Engineer: Which sequences are we starting from?

Analyst: The target is a transferase hexapeptide protein (Six repeat-containing protein) from Pedobacter, possibly one domain of it. The binder is a 78-residue minibinder.

Target: MNNIRAAGGKILIGEKCLIAQNVNLIGSNHSIAKEHNILDQSWDDSKLNVIIGNDVWIGCGATILPGVKIGNGAIIAAGSVVVRDVEEYAIHGGIPAKFIKFRS

Starting binder: HHLTVKISAQLGSPAANRAMVLALRYVLKKEGDNYREINVTSVKERGGSYYVTIRVTDHNGNVKDKYFRVKDEKVYEQ

Folding the sequences together gives this model.
């Protein structure tokens, strides 16, 4: 069995998302900041994907950094820089983005 | 490799936004690995369809525009 493809740097966007103007989604397939043995080149490149779930709303001017997963139903406030994962149905905002509240 | 997705287009309505996202997902799914940048540069409504222009830059820096018509939740590359 050949399993010779590894995806890296991908950006995945779920269904029913709204992505406003001037949003930047930044994927990368490698980061020295991740746990990485230099001699082991088989580690999982998917750690640097941007993964946006279903029903996400990303406000204008937001930037999503490599490796971030945004949970289903989340909202990213306008102008935010998202540096870490966002929980399902959470609202995050700011630079860097921080948890504000869950949707009602 | 790195991939940056940018939205430069004016998005005048929720329907235009949805059309843009459908075209963007189409490109990402089919060809996303080919590019270092994908930029949605235009969304125009004409005759019940949305026409989305996506500028793509490959890993060598070569740029081209791709054109899509979106109608009834379906994406047609022109």
């Amino acid at each position: 069995m050949n399993n010779i493809r590894a995806a890296g740097g991908k950006i995945l966007i779920g269904e029913k998302c709204l992505i406003a103007q001037n949003v930047n989604l930044i994927g990368s397939n490698h980061s020295i900041a991740k746990e990485h043995n230099i001699l082991d080149q088989s580690w999982d490149d998917s750690k640097l994907n941007v993964i946006i779930g279903n029903d996400v709303w990303i406000g204008c001017g937001a930037t999503i950094l490599p490796g971030v997963k945004i949970g289903n139903g989340a909202i990213i406030a306008a102008g935010s820089v998202v540096v870490r994962d966002v929980e399902e149905y959470a609202i995050h905002g700011g630079i860097p983005a921080k948890f504000i509240k869950f949707r009602s | 490799h790195h991939l940056t997705v940018k939205i430069s287009a004016q998005l005048g309505s929720p329907a235009a936004n949805r059309a843009m996202v459908l075209a963007l997902r189409y490109v990402l799914k089919k060809e996303g690995d080919n590019y270092r940048e994908i930029n949605v540069t235009s969304v125009k409504e004409r005759g019940g369809s949305y026409y989305v222009t996506i500028r793509v830059t490959d890993h060598n820096g070569n740029v081209k525009d791709k054109y899509f018509r979106v109608k009834d939740e379906k994406v047609y590359e022109q």

Every structure and every binding outcome discussed here is computed; nothing has been measured.

Engineer: What does the site look like?

Analyst: It is largely greasy. The target offers Ile11, Leu12 and Ile13 on one strand stretch and Asn22 to Ser28 on another, with loops carrying Lys10, Glu15, Lys16, Leu18, Ile19, Ala20 and Gln21. The binder's first strand pairs backbone to backbone with the target: its Leu3 with Gly27, Val5 with Leu25, Ile7 with Asn22 and Val23. Its first helix lays Met20 and Val21 against the target's Ile19, Leu24 against Ile13, and Leu28 against Ile11 and Ile13. On the same helix, the side chains of Asn17 and Arg25 hydrogen-bond to target backbone.

Engineer: The first trial is Ala9→Leu, in the binder loop after that strand. How does it fare?

Analyst: It is predicted to be damaging, so the starting design remains the current lead. Residue 9 only grazes the target's Gln21, before and after. Nearby, binder Gln10 gains contact with Gln21 while Leu11 loses Ala20. Those small shifts don't clearly explain the result.

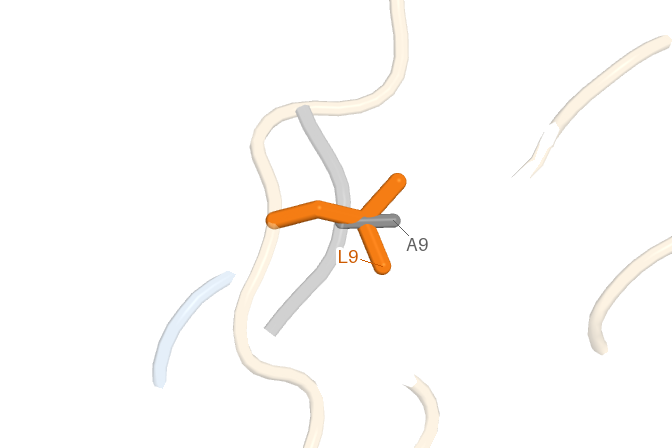
Ala9→Leu in close-up, old side chain gray and new one orange; no target residue, which would be blue, is close enough to be drawn. Here and below, any dashes link polar atoms that lie close in one sampled model; some don't hold up in repeat predictions, and the text doesn't count them.

Engineer: Next, Asn17→Leu + Met20→Ile, both on the helix?

Analyst: Strongly damaging, by prediction, and the current lead stands. In the lead, Asn17 touches the target's Leu18 and its side chain hydrogen-bonds to the backbone of Ile19; Met20 rests on Ile19. With both replacements, the model finds no dependable placement, so no new contacts can be read. Leucine cannot make Asn17's hydrogen bond, which may contribute, but the two changes aren't separated.

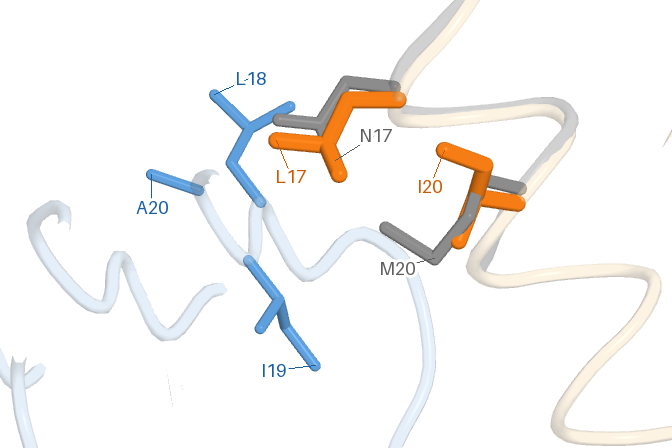
Asn17→Leu + Met20→Ile, laid onto the earlier design's pose, with the target's Leu18, Ile19 and Ala20.

Engineer: What about Ile7→Met + Met20→Ile, one on the strand and one on the helix?

Analyst: This pair is predicted to be damaging, and the current lead is unchanged. Met7 keeps the backbone pairing with the target's Asn22 and Val23, stays on Gln21 and adds Ile19. Ile20, however, has no lasting target contact, where Met20 had covered Ile19. Isoleucine's shorter side chain may not reach as well, though the pair cannot say which change costs more.

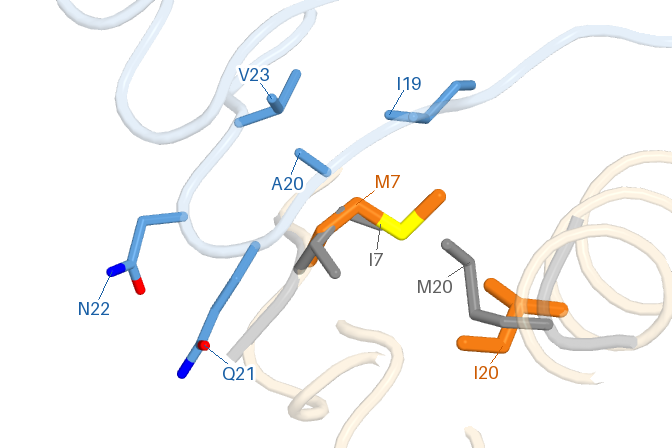
Ile7→Met + Met20→Ile beside the target's Ile19, Ala20, Gln21, Asn22 and Val23.

Engineer: Then Val21→Leu, alone, on the helix?

Analyst: It is predicted to be strongly damaging; the lead stays put. Val21 sits against the target's Ile19. Leucine is just as greasy but larger, and the model no longer settles on a trustworthy arrangement. Crowding is a plausible reason, but without a reliable pose it stays a guess.

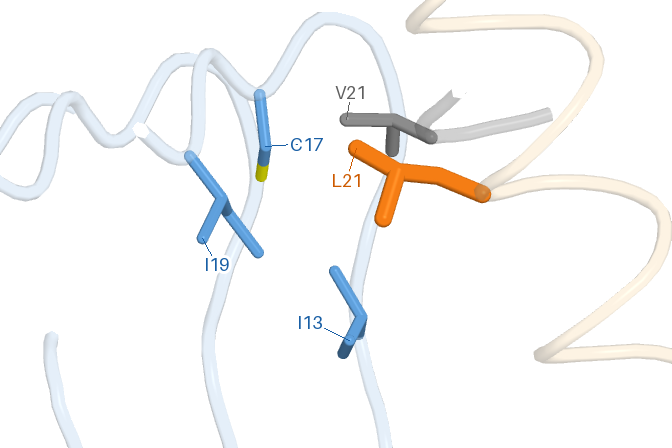
Val21→Leu, with the target's Ile13, Cys17 and Ile19.

Engineer: Leu3→Glu + Lys6→Arg, both on the first strand?

Analyst: Together they are predicted to be strongly damaging, so neither is kept. Leu3 covers the target's Ile11 and pairs through its backbone with Gly27; Lys6 only brushes Val23 and Asn24. The variant's placement is too uncertain to read. A charged glutamate is a poor match for greasy Ile11, which probably matters, although Lys6→Arg changes at the same time.

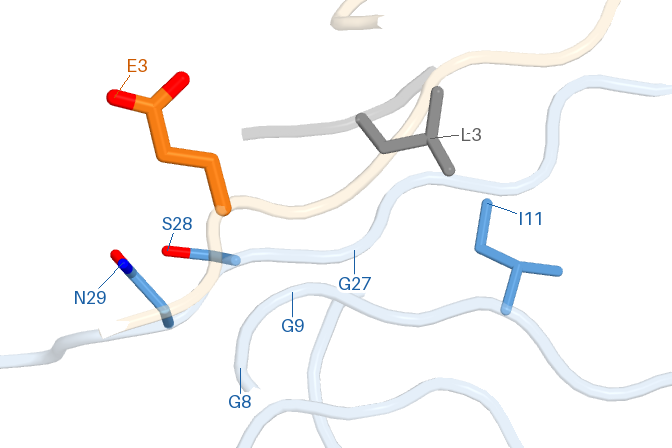
Leu3→Glu, laid onto the earlier design's pose, near the target's Ile11, Gly27, Ser28 and Asn29.

Engineer: And Leu3→Thr + Met20→Gln, without a charge this time?

Analyst: Again the prediction is strongly damaging, and the current lead survives. Two greasy contacts are at stake: Leu3 on the target's Ile11 and Met20 on Ile19. Both replacements are more polar, which likely suits those neighbors less well. The computed complex is unreliable here too, and the blame cannot be divided.

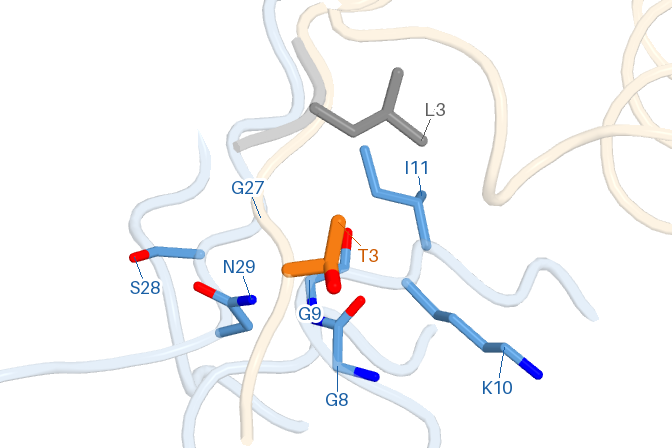
Leu3→Thr, laid onto the earlier design's pose, near the target's Lys10, Ile11, Gly27 and Ser28.

Engineer: Asn17→Leu + Arg25→Asn, two helix positions?

Analyst: That combination is predicted to be strongly damaging and is dropped. Asn17 supplies its hydrogen bond to the target's Ile19 backbone. Arg25 does the same for the backbones of Ile13 and Gly14, while also lying against Ile13, Gly14 and Glu15. No dependable pose shows what replaces them. Losing polar reach at both positions could explain the drop, but this trial cannot rank the two.

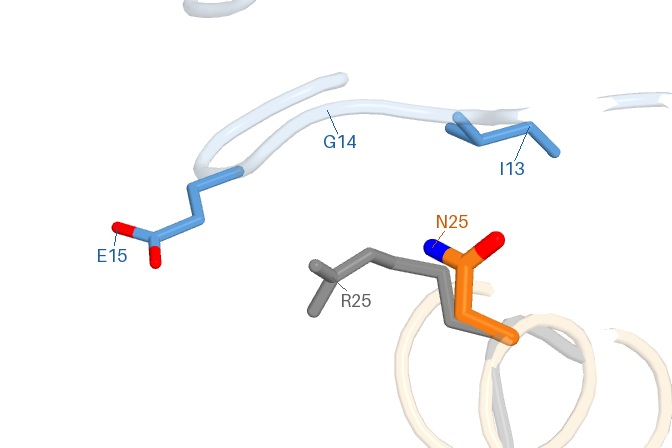
Arg25→Asn, laid onto the earlier design's pose, with the target's Ile13, Gly14 and Glu15.

Engineer: Gly32→Gln, near the end of the helix?

Analyst: It is predicted to be strongly advantageous and becomes the current lead. Gly32 has no lasting contact with the target. Gln32 lies against the target's Lys10, and its side chain hydrogen-bonds to the backbone of Ile11. The likely reason is simple: glycine has no side chain to offer, while glutamine brings both length and polarity.

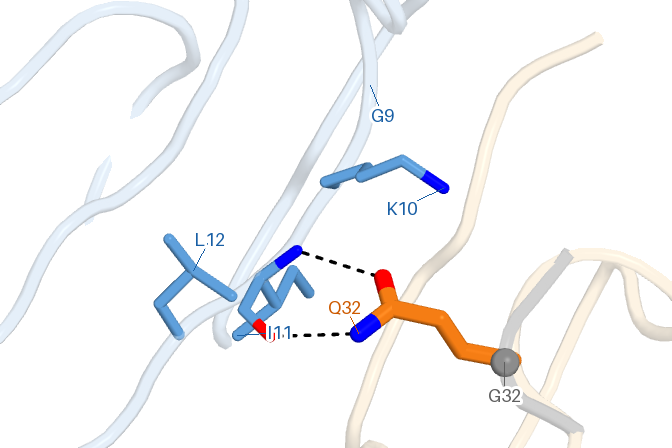
Gly32→Gln beside the target's Gly9, Lys10, Ile11 and Leu12.

Engineer: From there, Leu11→Met + Gln32→Asp, one in the loop and one on the helix?

Analyst: The pair is predicted to be advantageous, a plain gain, and both replacements are carried forward. Met11 stays on the target's Ala20, as Leu11 did. Asp32 gives up the hydrogen bond to Ile11's backbone but forms a salt bridge with Lys10. Opposite charges suit each other there, a possible source of the gain, though Leu11→Met may share in it.

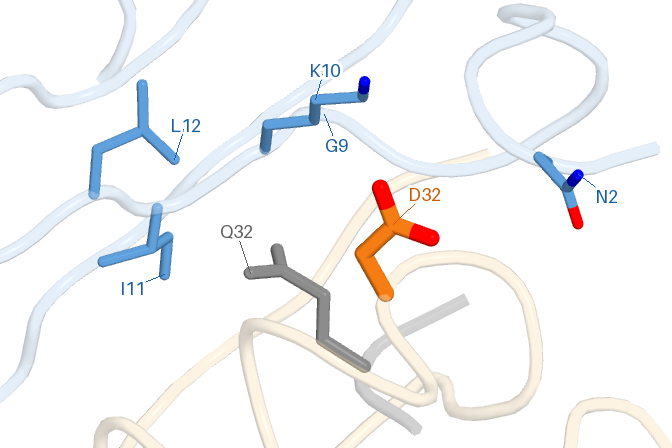
Gln32→Asp with the target's Asn2, Gly9, Lys10, Ile11 and Leu12.

Engineer: Val21→Leu again, now on this lead?

Analyst: Still strongly damaging, according to the predictions, so Val21 stays. This time there is a pose to inspect. Leu21 touches the target's Cys17 and Ile19, just as Val21 does, but the binder shifts. Met11 loses Ala20, Met20 loses Ile19, and Arg25 trades its hydrogen bond to Gly14's backbone for a salt bridge with Glu15. The larger side chain may be pushing its neighbors out of place.

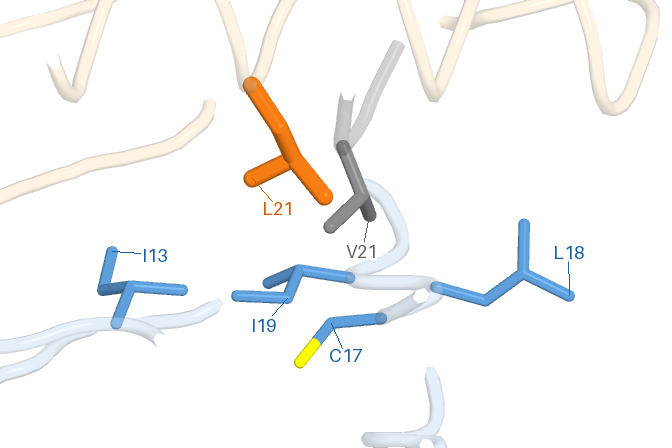
Val21→Leu in the updated design, with the target's Ile13, Cys17, Leu18 and Ile19.

Engineer: Leu22→Lys + Asp32→Gln, both on the helix?

Analyst: Predicted to be advantageous, again by a plain margin, and this becomes the current lead. Residue 22 has no lasting target contact in either form. Gln32 restores the hydrogen bond to the target's Ile11 backbone and still lies on Lys10, giving up the salt bridge. The contacts don't show which replacement helps, so this is no proof that glutamine beats aspartate at 32.

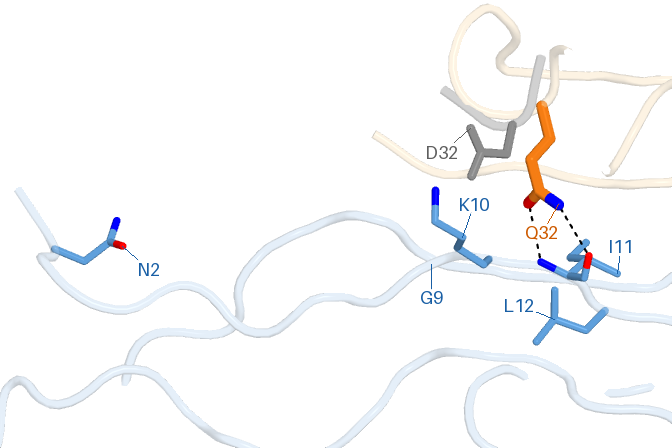
Asp32→Gln with the target's Asn2, Gly9, Lys10, Ile11 and Leu12.

Engineer: Arg25→Glu, on its own?

Analyst: The prediction is strongly damaging, and Arg25 is retained. Glu25 ends up close to the target's Glu15, and Arg25's hydrogen bonds to the backbones of Ile13 and Gly14 are gone. Elsewhere, Ser8 loses its backbone hydrogen bond to Gln21, and Arg18 loses one to Lys16's backbone. Repulsion between like charges is the probable cause.

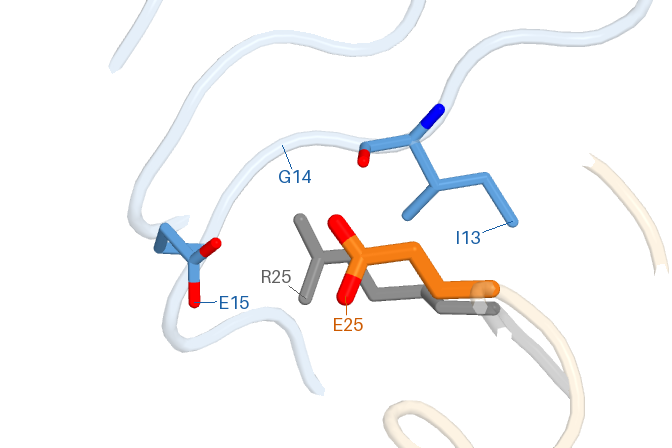
Arg25→Glu facing the target's Ile13, Gly14 and Glu15.

Engineer: Thr4→Ser, on the first strand?

Analyst: It is predicted to be tolerated, with essentially no change, so the current lead keeps Thr4. Threonine only skims the target's Asn24, Leu25 and Ile26. Serine forms a hydrogen bond with Asn24, and binder Lys6 now rests on Asn24 too. These extra contacts bring no predicted gain, and the structure doesn't say why.

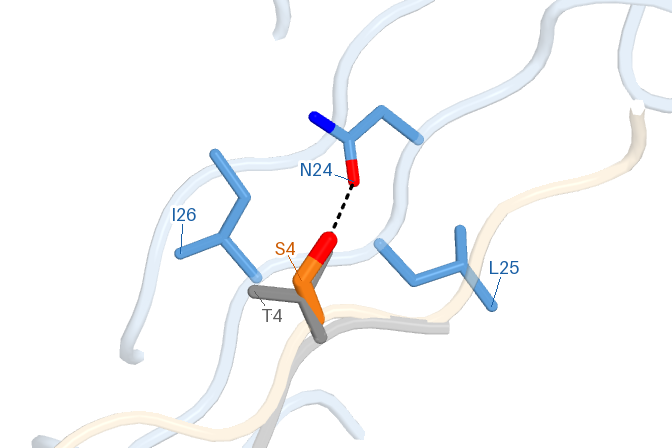
Thr4→Ser with the target's Asn24, Leu25 and Ile26.

Engineer: Ser8→Asp + Leu28→Asp, one in the loop and one on the helix?

Analyst: As a pair they are predicted to be damaging; the lead is unchanged. Asp8 keeps the backbone hydrogen bond to the target's Gln21. Asp28 loses the contact Leu28 had with Ile11 and Ile13, and Gln32 comes off Lys10. Lys29 gains a backbone hydrogen bond to Lys10 and contact with Leu12, evidently not enough to compensate. A charged side chain suits that greasy pair poorly, so Leu28→Asp is the likelier culprit, though it isn't isolated.

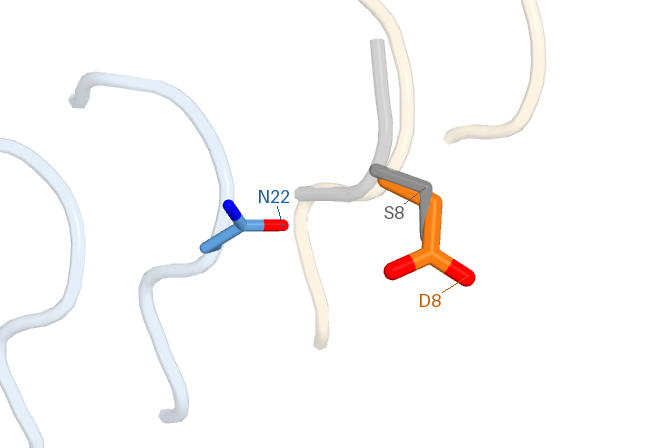
Ser8→Asp, with the target's Asn22 drawn.

Engineer: Asn17→Ser + Arg25→Asn, back on the helix?

Analyst: Tolerated, by prediction: the result is about level, and the current lead stays as it is. Ser17 keeps the side-chain hydrogen bond to the target's Ile19 backbone but loses Leu18. Asn25 keeps one to Ile13's backbone. Lys22 gains a salt bridge with Glu15, while Arg18 loses its bond to Lys16's backbone and Ile7 swaps Ile19 for Val23. Both replacements are polar enough to preserve some hydrogen bonding, which may be why they pass. Beside the earlier Asn17→Leu + Arg25→Asn, this points toward Leu17 as the problem there, though the rest of the design had changed too.

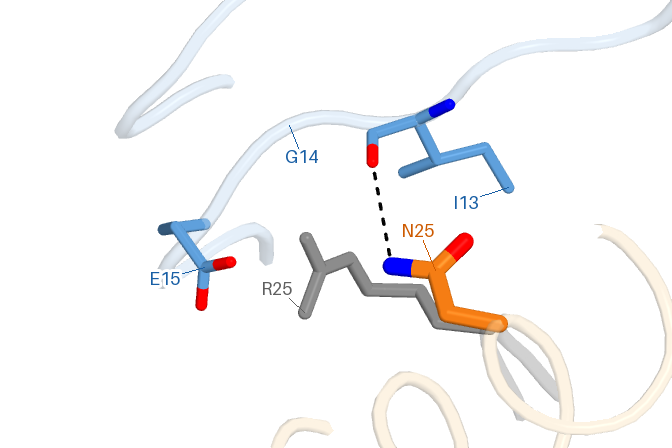
Arg25→Asn in the updated design, with the target's Ile13, Gly14 and Glu15.

Engineer: Ala9→Glu, in the loop?

Analyst: Predicted to be damaging, so Ala9 remains. Like alanine, Glu9 only skims the target's Gln21. The losses are at neighbors: Ser8's backbone hydrogen bond to Gln21 and Arg18's to the backbone of Lys16. Leucine failed here as well, so added bulk may be what this loop resists, but direct contacts don't settle it.

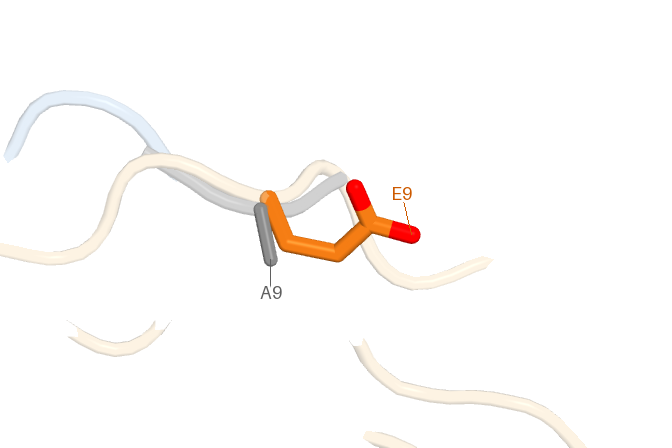
Ala9→Glu in the loop; no target residue is close enough to be drawn.

Engineer: And His2→Asn, at the start of the strand?

Analyst: This one is predicted to be tolerated, with no real change, and the lead keeps His2. Histidine rests on the target's Ser28; the smaller asparagine makes only light contact with Ser28, Asn29 and His30. That contact seems to count for little in the prediction.

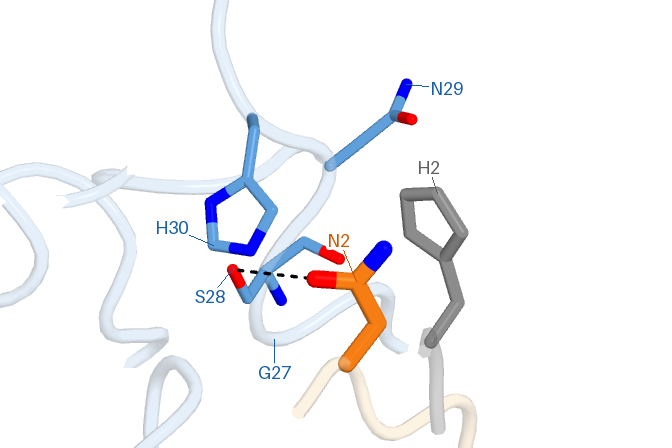
His2→Asn near the target's Gly27, Ser28, Asn29 and His30.

Engineer: Where does that leave the design?

Analyst: The best design is the lead from Leu22→Lys + Asp32→Gln. Relative to the start it carries Leu11→Met, Leu22→Lys and Gly32→Gln, and it is predicted to be strongly advantageous over that starting point.

Final binder: HHLTVKISAQMGSPAANRAMVKALRYVLKKEQDNYREINVTSVKERGGSYYVTIRVTDHNGNVKDKYFRVKDEKVYEQ

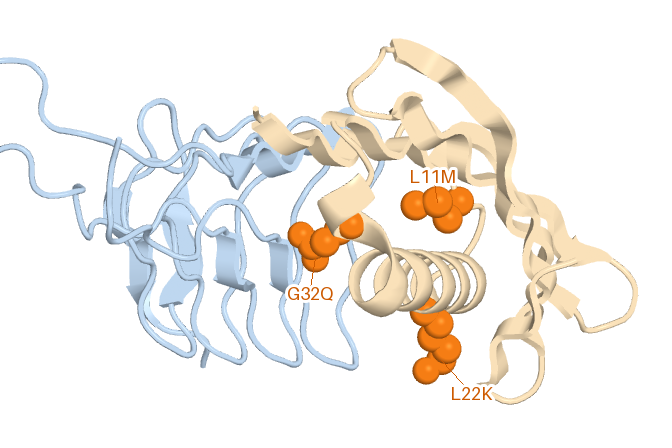
The whole final complex, target pale blue and binder pale orange, with side chains that differ from the start as orange spheres.

Engineer: What does this target want from a binder?

Analyst: The predictions favor a strand paired along the target's Asn22 to Gly27, with a helix covering Ile11, Ile13 and Ile19. Greasy side chains suit binder positions 3, 20 and 28; polar or charged replacements there appear only in losing pairs, so each position's share is uncertain. Position 21 is clearer: valine is favored, and leucine alone is strongly damaging in two versions of the design.

At 17, a small polar side chain that can hydrogen-bond to Ile19's backbone is favored, and leucine is best avoided, though it was only tried in pairs. At 25, arginine works and asparagine is tolerated alongside Ser17, but glutamate near the target's Glu15 should be avoided.

Position 32 needs a side chain that can engage Lys10. Glutamine is a large predicted gain over glycine; aspartate also does well, but their order is unresolved. Keep alanine at 9, where both larger replacements are damaging. Positions 2 and 4 accept the modest changes tried. Met11 and Lys22 belong to the best design, but their separate contributions remain unknown.